Shaping a minibinder for ribosome-binding factor A

The target was ribosome-binding factor A from Pseudomonadota: MPREFSRALRVGEQIHRELAVLIRTELKDPGVGMITLGDVEVSRDLAYARVYFTVLGDDAARTASESALRRASGFLRRELGRRMRLRIVPELRFVYDDSQAHGDRLDALIAKALRQDRERHSED

The starting binder was an 88-residue helical design: DPLWEELLELLVEFARRLRRFIRRNPRIARRLDGVPEEEFLARLFEEIGDPEMLRILERMYEVFREMGLSRSAFARFVFRLFRRIRAQ

The two are predicted to dock like this:
Amino acid sequence: MPREFSRALRVGEQIHRELAVLIRTELKDPGVGMITLGDVEVSRDLAYARVYFTVLGDDAARTASESALRRASGFLRRELGRRMRLRIVPELRFVYDDSQAHGDRLDALIAKALRQDRERHSED
Amino acid sequence: DPLWEELLELLVEFARRLRRFIRRNPRIARRLDGVPEEEFLARLFEEIGDPEMLRILERMYEVFREMGLSRSAFARFVFRLFRRIRAQ
Repeated sequence: MPREFSRALRVGEQIHRELAVLIRTELKDPGVGMITLGDVEVSRDLAYARVYFTVLGDDAARTASESALRRASGFLRRELGRRMRLRIVPELRFVYDDSQAHGDRLDALIAKALRQDRERHSED
Repeated sequence: DPLWEELLELLVEFARRLRRFIRRNPRIARRLDGVPEEEFLARLFEEIGDPEMLRILERMYEVFREMGLSRSAFARFVFRLFRRIRAQ
């Protein structure tokens, strides 16, 4: 594997650990709900990190948490730099992880695709 | 919704090719049965030799990302597809 790719994975895992702590302990914005962090995907050049998250609650809780995380992104990036002692800290881009909200729909899509495959290619 | 429609079309074609691949390669299918969810996508990439299956898989991942869904969610989705095909 390329050296930059391995470094990006390692940095992403460390960001995940530190960011989870920071959000629980330091972020007091009332818009922040019960956030669970998912995957952290760091770009190869370490310029930005996509931070997936979910939120307990409805669409309003999701929207409020997204807004609060965006408002806090500069603060969180600065705190990551201090805690991780990184000279270059990726810009944080928070992305709501829809997979939990779409779990039943994704399962239904698999079932539908398998039915359609059988119908289109039943003699194969 | 056009993303979900595109994903369905890709999934139908991928499922067709995956079922055929499994049927033609029973030793590979048995190896994949033993692979845990978190390793499955990488292992499937290693076992698939069909360039068209790989292109479809990569496009489905791109659609997943446009839908706001992570690599881990995609890996789980492909794993569940494989398990359902194996159960038939």

The site had two parts. Binder helices 1 and 5 lay against a target helix bearing L106, L109, I110, A113 and L114. The end of binder helix 4 and the following loop met the target's strands around D39, E41, R50 and Y52. All structures here were predicted, and every verdict on binding was computed from them, with nothing measured.

The first candidate carried S70P, in the loop before helix 5, and was expected to be a stronger binder than the start. Serine had hydrogen-bonded to target D39 and rested against D39 and Y52. Proline gave up the bond but kept both neighbors and reached target D97, so its ring may have fitted the surface better or stiffened the loop. This became the baseline, the design that later candidates had to beat.

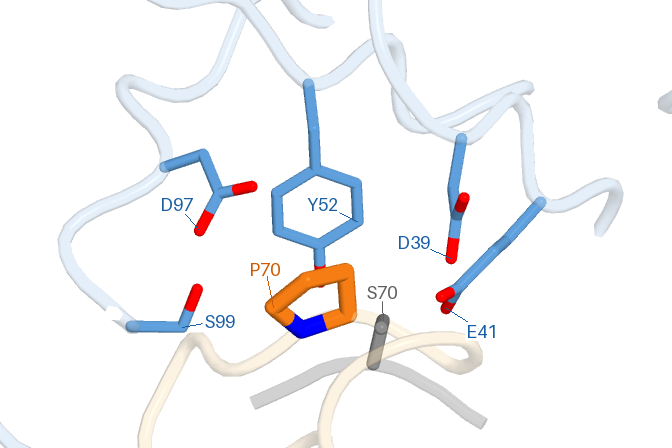
S70P near target D39, Y52 and D97, with the old side chain in gray, the new one in orange and target residues in blue. The close-ups each come from a single predicted structure, whose polar contacts are dashed; the text follows the consensus of the predictions, so the two can differ.

With L8M in helix 1 and A73L in helix 5, predicted binding was about the same. Methionine added target Q116 to the leucine's contacts, and L73 reached target S99 and L106, where alanine had only grazed S99. Meanwhile binder R65 lost its salt bridge to target E41, perhaps offsetting the gains. Neither replacement was kept.

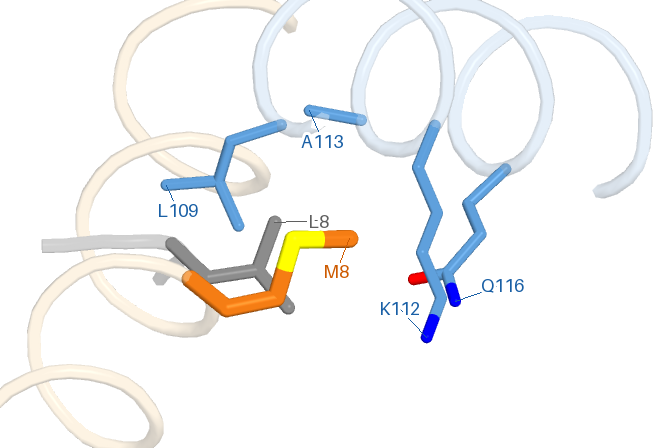
L8M beside target L109, K112, A113 and Q116.

R19L in helix 1, paired with F77Y in helix 5, was expected to give a much weaker binder. Leucine could not maintain the arginine's salt bridge to target D117. Tyrosine still met target L106 and I110, but brought a polar hydroxyl to a greasy patch. Either change could have been costly, and binder R65's bridge to target E41 also disappeared. The baseline stood.

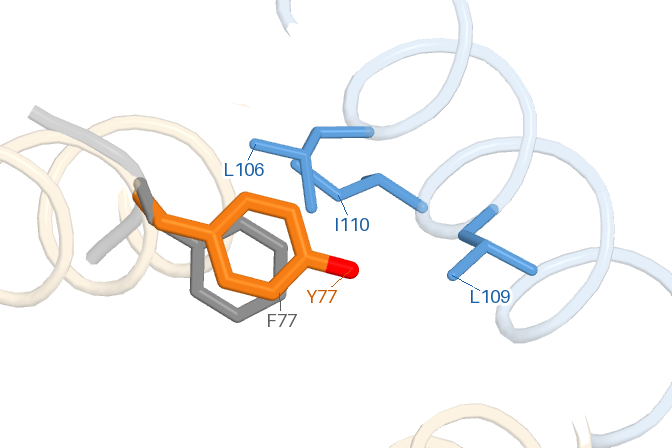
F77Y with target L106, L109 and I110.

Combining R23H in helix 1 with E46L in helix 3 left expected binding essentially unchanged. Neither position held a consistent contact with the target before or after, which probably explains the indifference. The pair was set aside.

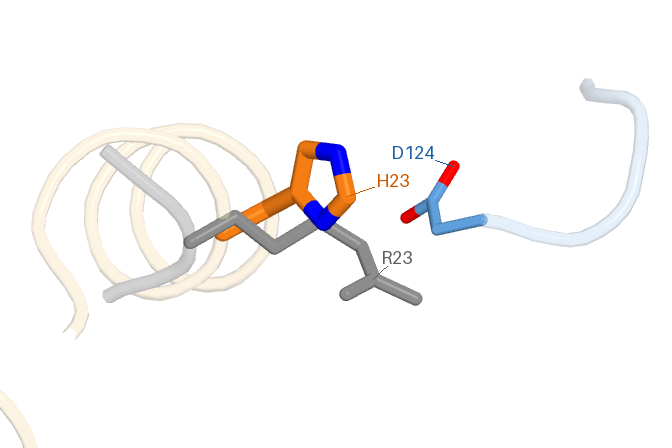
R23H shown with target D124.

Next came V12T in helix 1 and R71P at the start of helix 5, a candidate expected to be a stronger binder. Threonine let go of target A113 but used its hydroxyl to hydrogen-bond with Q116. Proline exchanged backbone hydrogen bonds to target D39 and E41 for close contact with those residues and Y52, and it generally suits a helix's first turn. Elsewhere, binder Y61 gained a hydrogen bond to target E41, and binder R19 a salt bridge to target D124. Both replacements entered the baseline, with their separate contributions unknown.

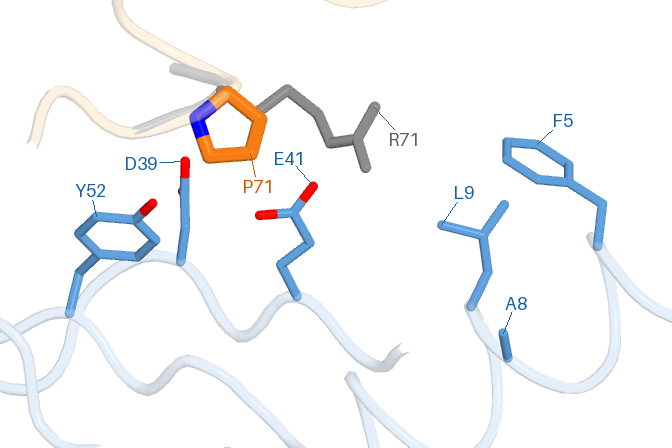
R71P among target F5, L9, D39, E41 and Y52.

Changing those positions again, with T12L and P71Y, made little predicted difference. Leucine traded the hydrogen bond to target Q116 for renewed contact with A113. Tyrosine reached target F5 and L9 and made a backbone hydrogen bond to E41, leaving D39 and Y52. These looked like comparable ways to occupy the site, and T12 and P71 stayed.

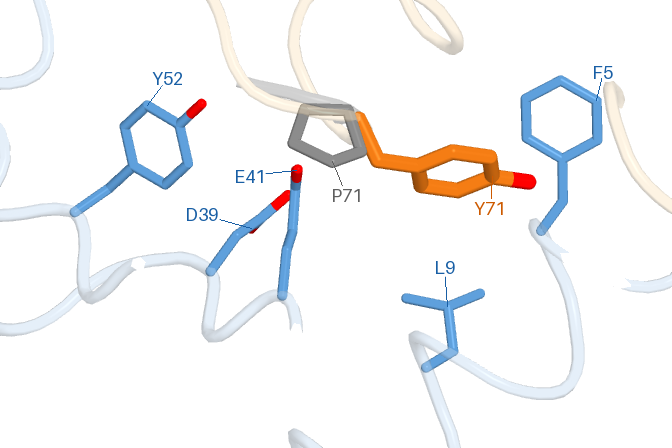
P71Y with target F5, L9, D39, E41 and Y52.

Y61I, in helix 4, was expected to bind about as well as the baseline. The tyrosine's hydrogen bond to target E41 vanished, and isoleucine found no lasting partner. That bond was apparently dispensable, or was offset as binder T12 and R65 settled against target A113 and R50, respectively. Tyrosine was retained.

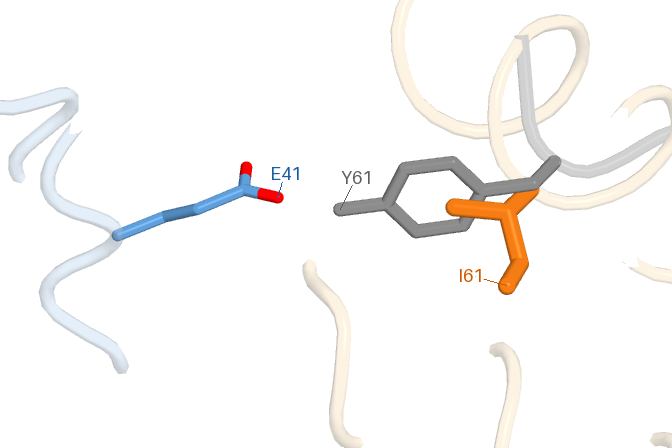
Y61I near target E41.

The loop replacements L69E and P70G produced what was expected to be a much weaker binder. Glutamate lost the leucine's contact with target D98, though it hydrogen-bonded to H102 and, through the backbone, to Y52. Glycine only brushed target D39 and Y52, where proline had sat snugly. The new bonds plausibly could not repay the lost packing and added flexibility, and the pair was dropped.

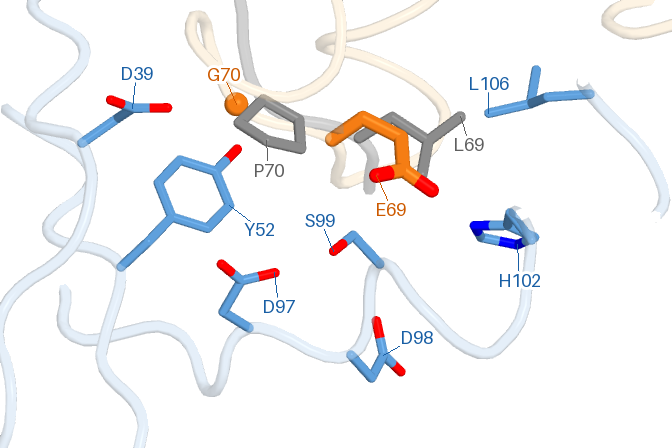
L69E and P70G with target D39, Y52, D97, D98, S99 and H102.

A candidate with L11F in helix 1 and Q88L at the binder's C-terminus was expected to be a weaker binder. Phenylalanine touched the same target residues as leucine, L109, I110 and A113, while position 88 lost only faint contacts with target L114 and R118. The contacts offered no clear explanation, although a rigid ring may have fitted less well. The baseline held.

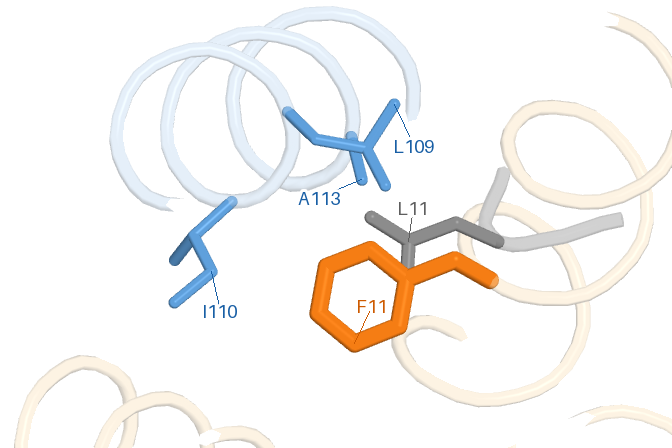
L11F against target L109, I110 and A113.

L7M and L11Y, both in helix 1, gave a candidate expected to be a far weaker binder. The leucines had shared target L109, with L11 also covering I110 and A113. Afterward the binder could not be placed reliably, so its new contacts were unknown. A bulky, polar ring on this hydrophobic face was one possible cause, and both leucines remained in the baseline.

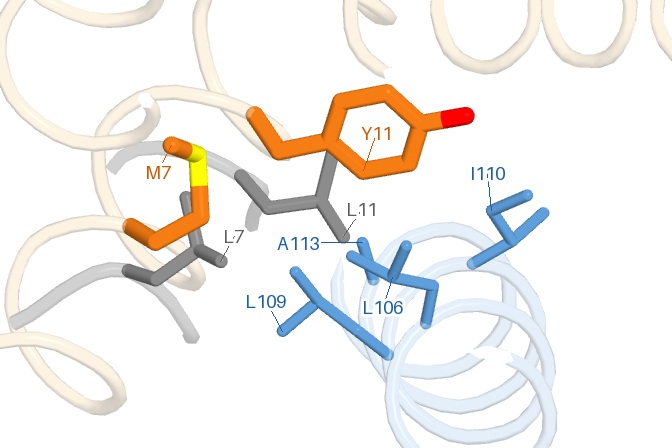
L11Y and L7M with target L106, L109, I110 and A113.

On its own, R65E in helix 4 was expected to make a weaker binder. Arginine had formed a salt bridge with target E41, despite lying near the positive target R50. Glutamate engaged neither, and binder Y61 and P71 lost their respective contacts with target E41 and Y52. Pairing with E41 seemed to matter more than avoiding R50, and arginine stayed.

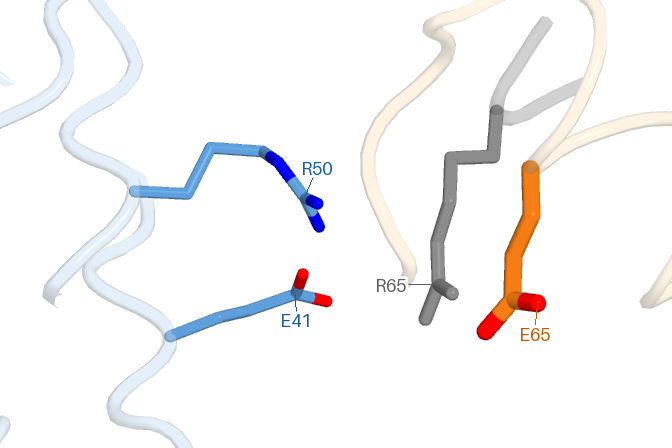
R65E near target E41 and R50.

A weaker binder was also the expectation for R65D combined with the loop replacement G68H. Aspartate did form a salt bridge with target R50, but put a negative charge beside E41. Histidine merely skimmed target R50 and Y52, hardly improving on glycine's light contacts. The result fitted a preference for positive charge at 65, though histidine may have contributed. Neither was adopted.

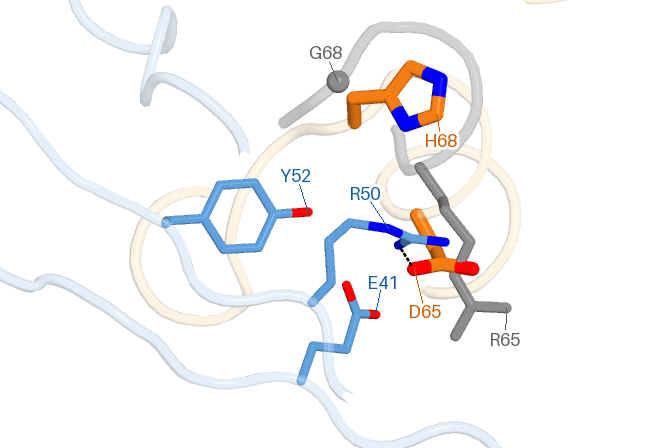
R65D and G68H with target E41, R50 and Y52.

I85R, in helix 5, left predicted binding roughly level. Hydrophobic contact with target L114 gave way to a salt bridge with D117, while binder R16 lost contact with D117. It appeared to be an even trade, so isoleucine remained.

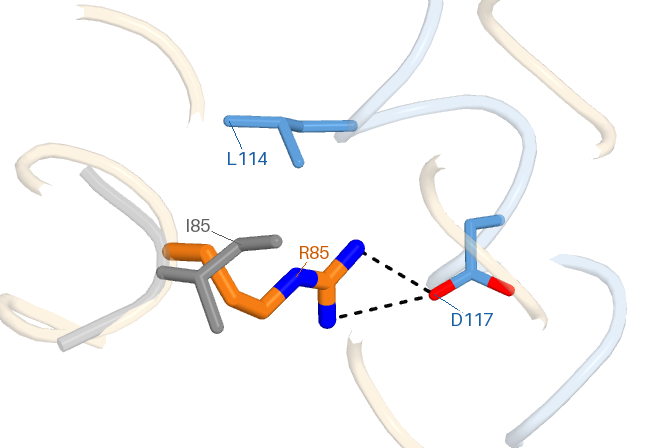
I85R beside target L114 and D117.

The single loop replacement G68N was expected to yield a stronger binder. Glycine had hovered near target Y52, V95, Y96 and D98. Asparagine settled against V95, and its backbone hydrogen-bonded to the backbone of D98. Because asparagine tolerates many of the turn shapes that glycine adopts, it may have added contact without straining the loop. It joined the baseline, even though binder R19's bridge to target D124 was lost.

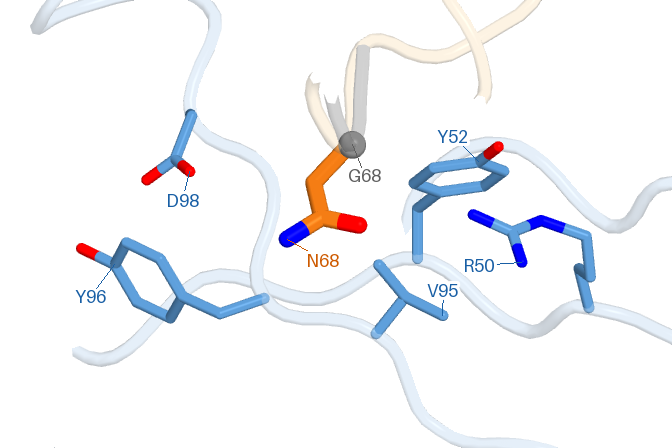
G68N among target R50, Y52, V95, Y96 and D98.

F45D in helix 3 and L69V in the loop were together expected to make a stronger binder. Position 45 shifted from target M1 to P2, while valine kept target S99 and H102 but released D98. Binder N68 now lay against D98, and binder M67 gained a backbone hydrogen bond to target H102. The smaller valine may have let the loop seat more closely, though its effect was not isolated. Both were carried forward.

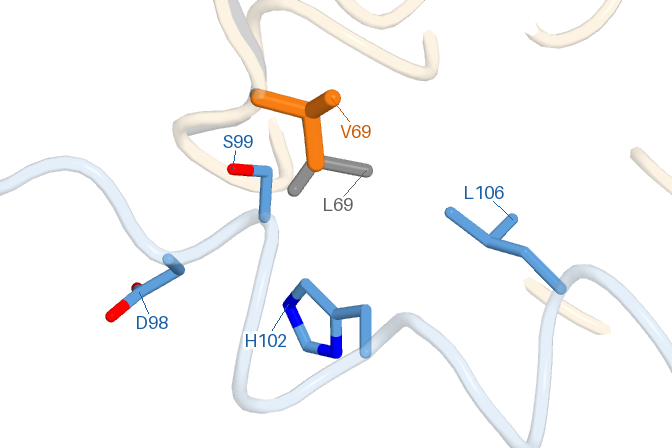
L69V with target D98, S99, H102 and L106.

For L81Y, in helix 5, the prediction was little change in binding. Tyrosine kept the leucine's contact with target L114 and extended to I110, but binder L11 lost I110. The larger ring seemed to redistribute contact more than add to it, and the baseline kept leucine.

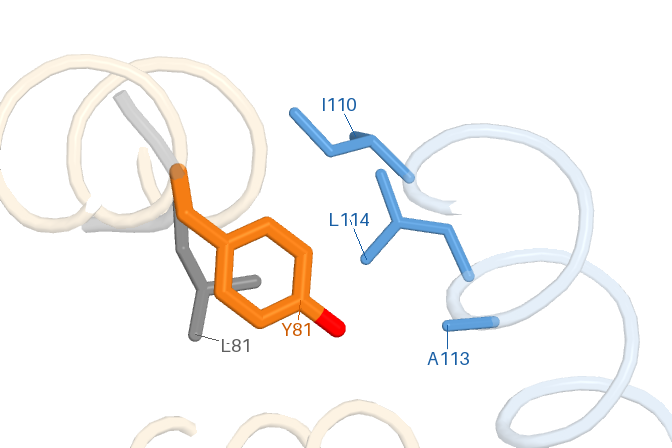
L81Y near target I110, A113 and L114.

With L8I and L11H in helix 1, the candidate was expected to be a weaker binder. Leucine 8 had spanned target L109, K112, A113 and Q116, whereas isoleucine scarcely reached L109. Histidine hydrogen-bonded to the backbone of target L109 but lost I110. Thinner hydrophobic coverage probably outweighed the new bond, and both replacements were discarded.

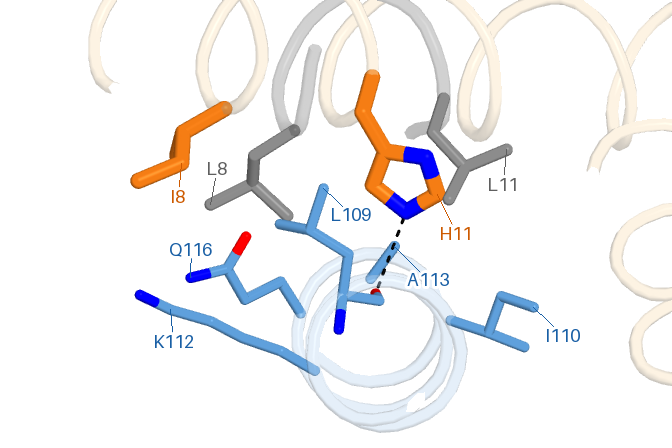
L11H and L8I with target L109, I110, K112, A113 and Q116.

The best design combined V12T, F45D, G68N, L69V, S70P and R71P. It had a confidently modelled interface and was expected to be a much stronger binder than the start.

Its sequence was: DPLWEELLELLTEFARRLRRFIRRNPRIARRLDGVPEEEFLARLDEEIGDPEMLRILERMYEVFREMNVPPSAFARFVFRLFRRIRAQ

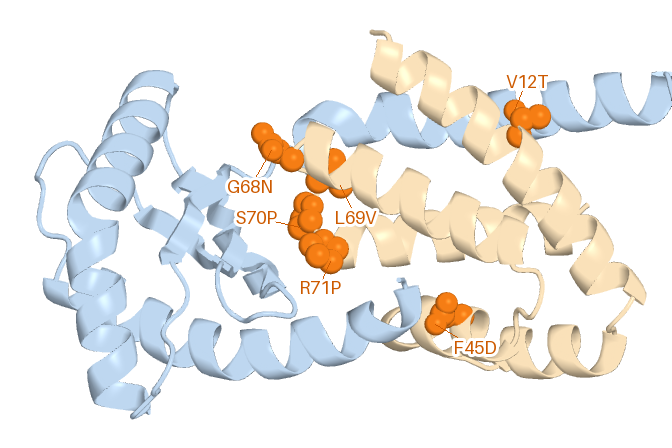
The final complex, with the target in pale blue, the binder in pale orange and side chains that differ from the start as orange spheres.

Against this target, the predictions favored a hydrophobic face, made of binder W4, L7, L8, L11, F64, F77 and L81, covering the target helix from L106 to L114. Leucine looked safest at 11, since every candidate with a ring there fared worse, although each carried a second replacement. Along the polar margin, binder T12 met target Q116, and binder R19 and R80 paired with target D117 and D107, respectively. Positions 12, 81 and 85 appeared to tolerate alternatives.

At the target's strands, the predictions favored a positive side chain at binder position 65 facing target E41, followed by a compact turn: asparagine at 68, valine at 69 and proline at 70, with proline or perhaps tyrosine at 71. The clearest thing to avoid was an acidic residue at 65. Paired replacements also cautioned against glutamate at 69 with glycine at 70, and against leucine at 19 with tyrosine at 77. A new hydrogen bond or salt bridge did not by itself promise better predicted binding, especially when it came at the cost of close packing.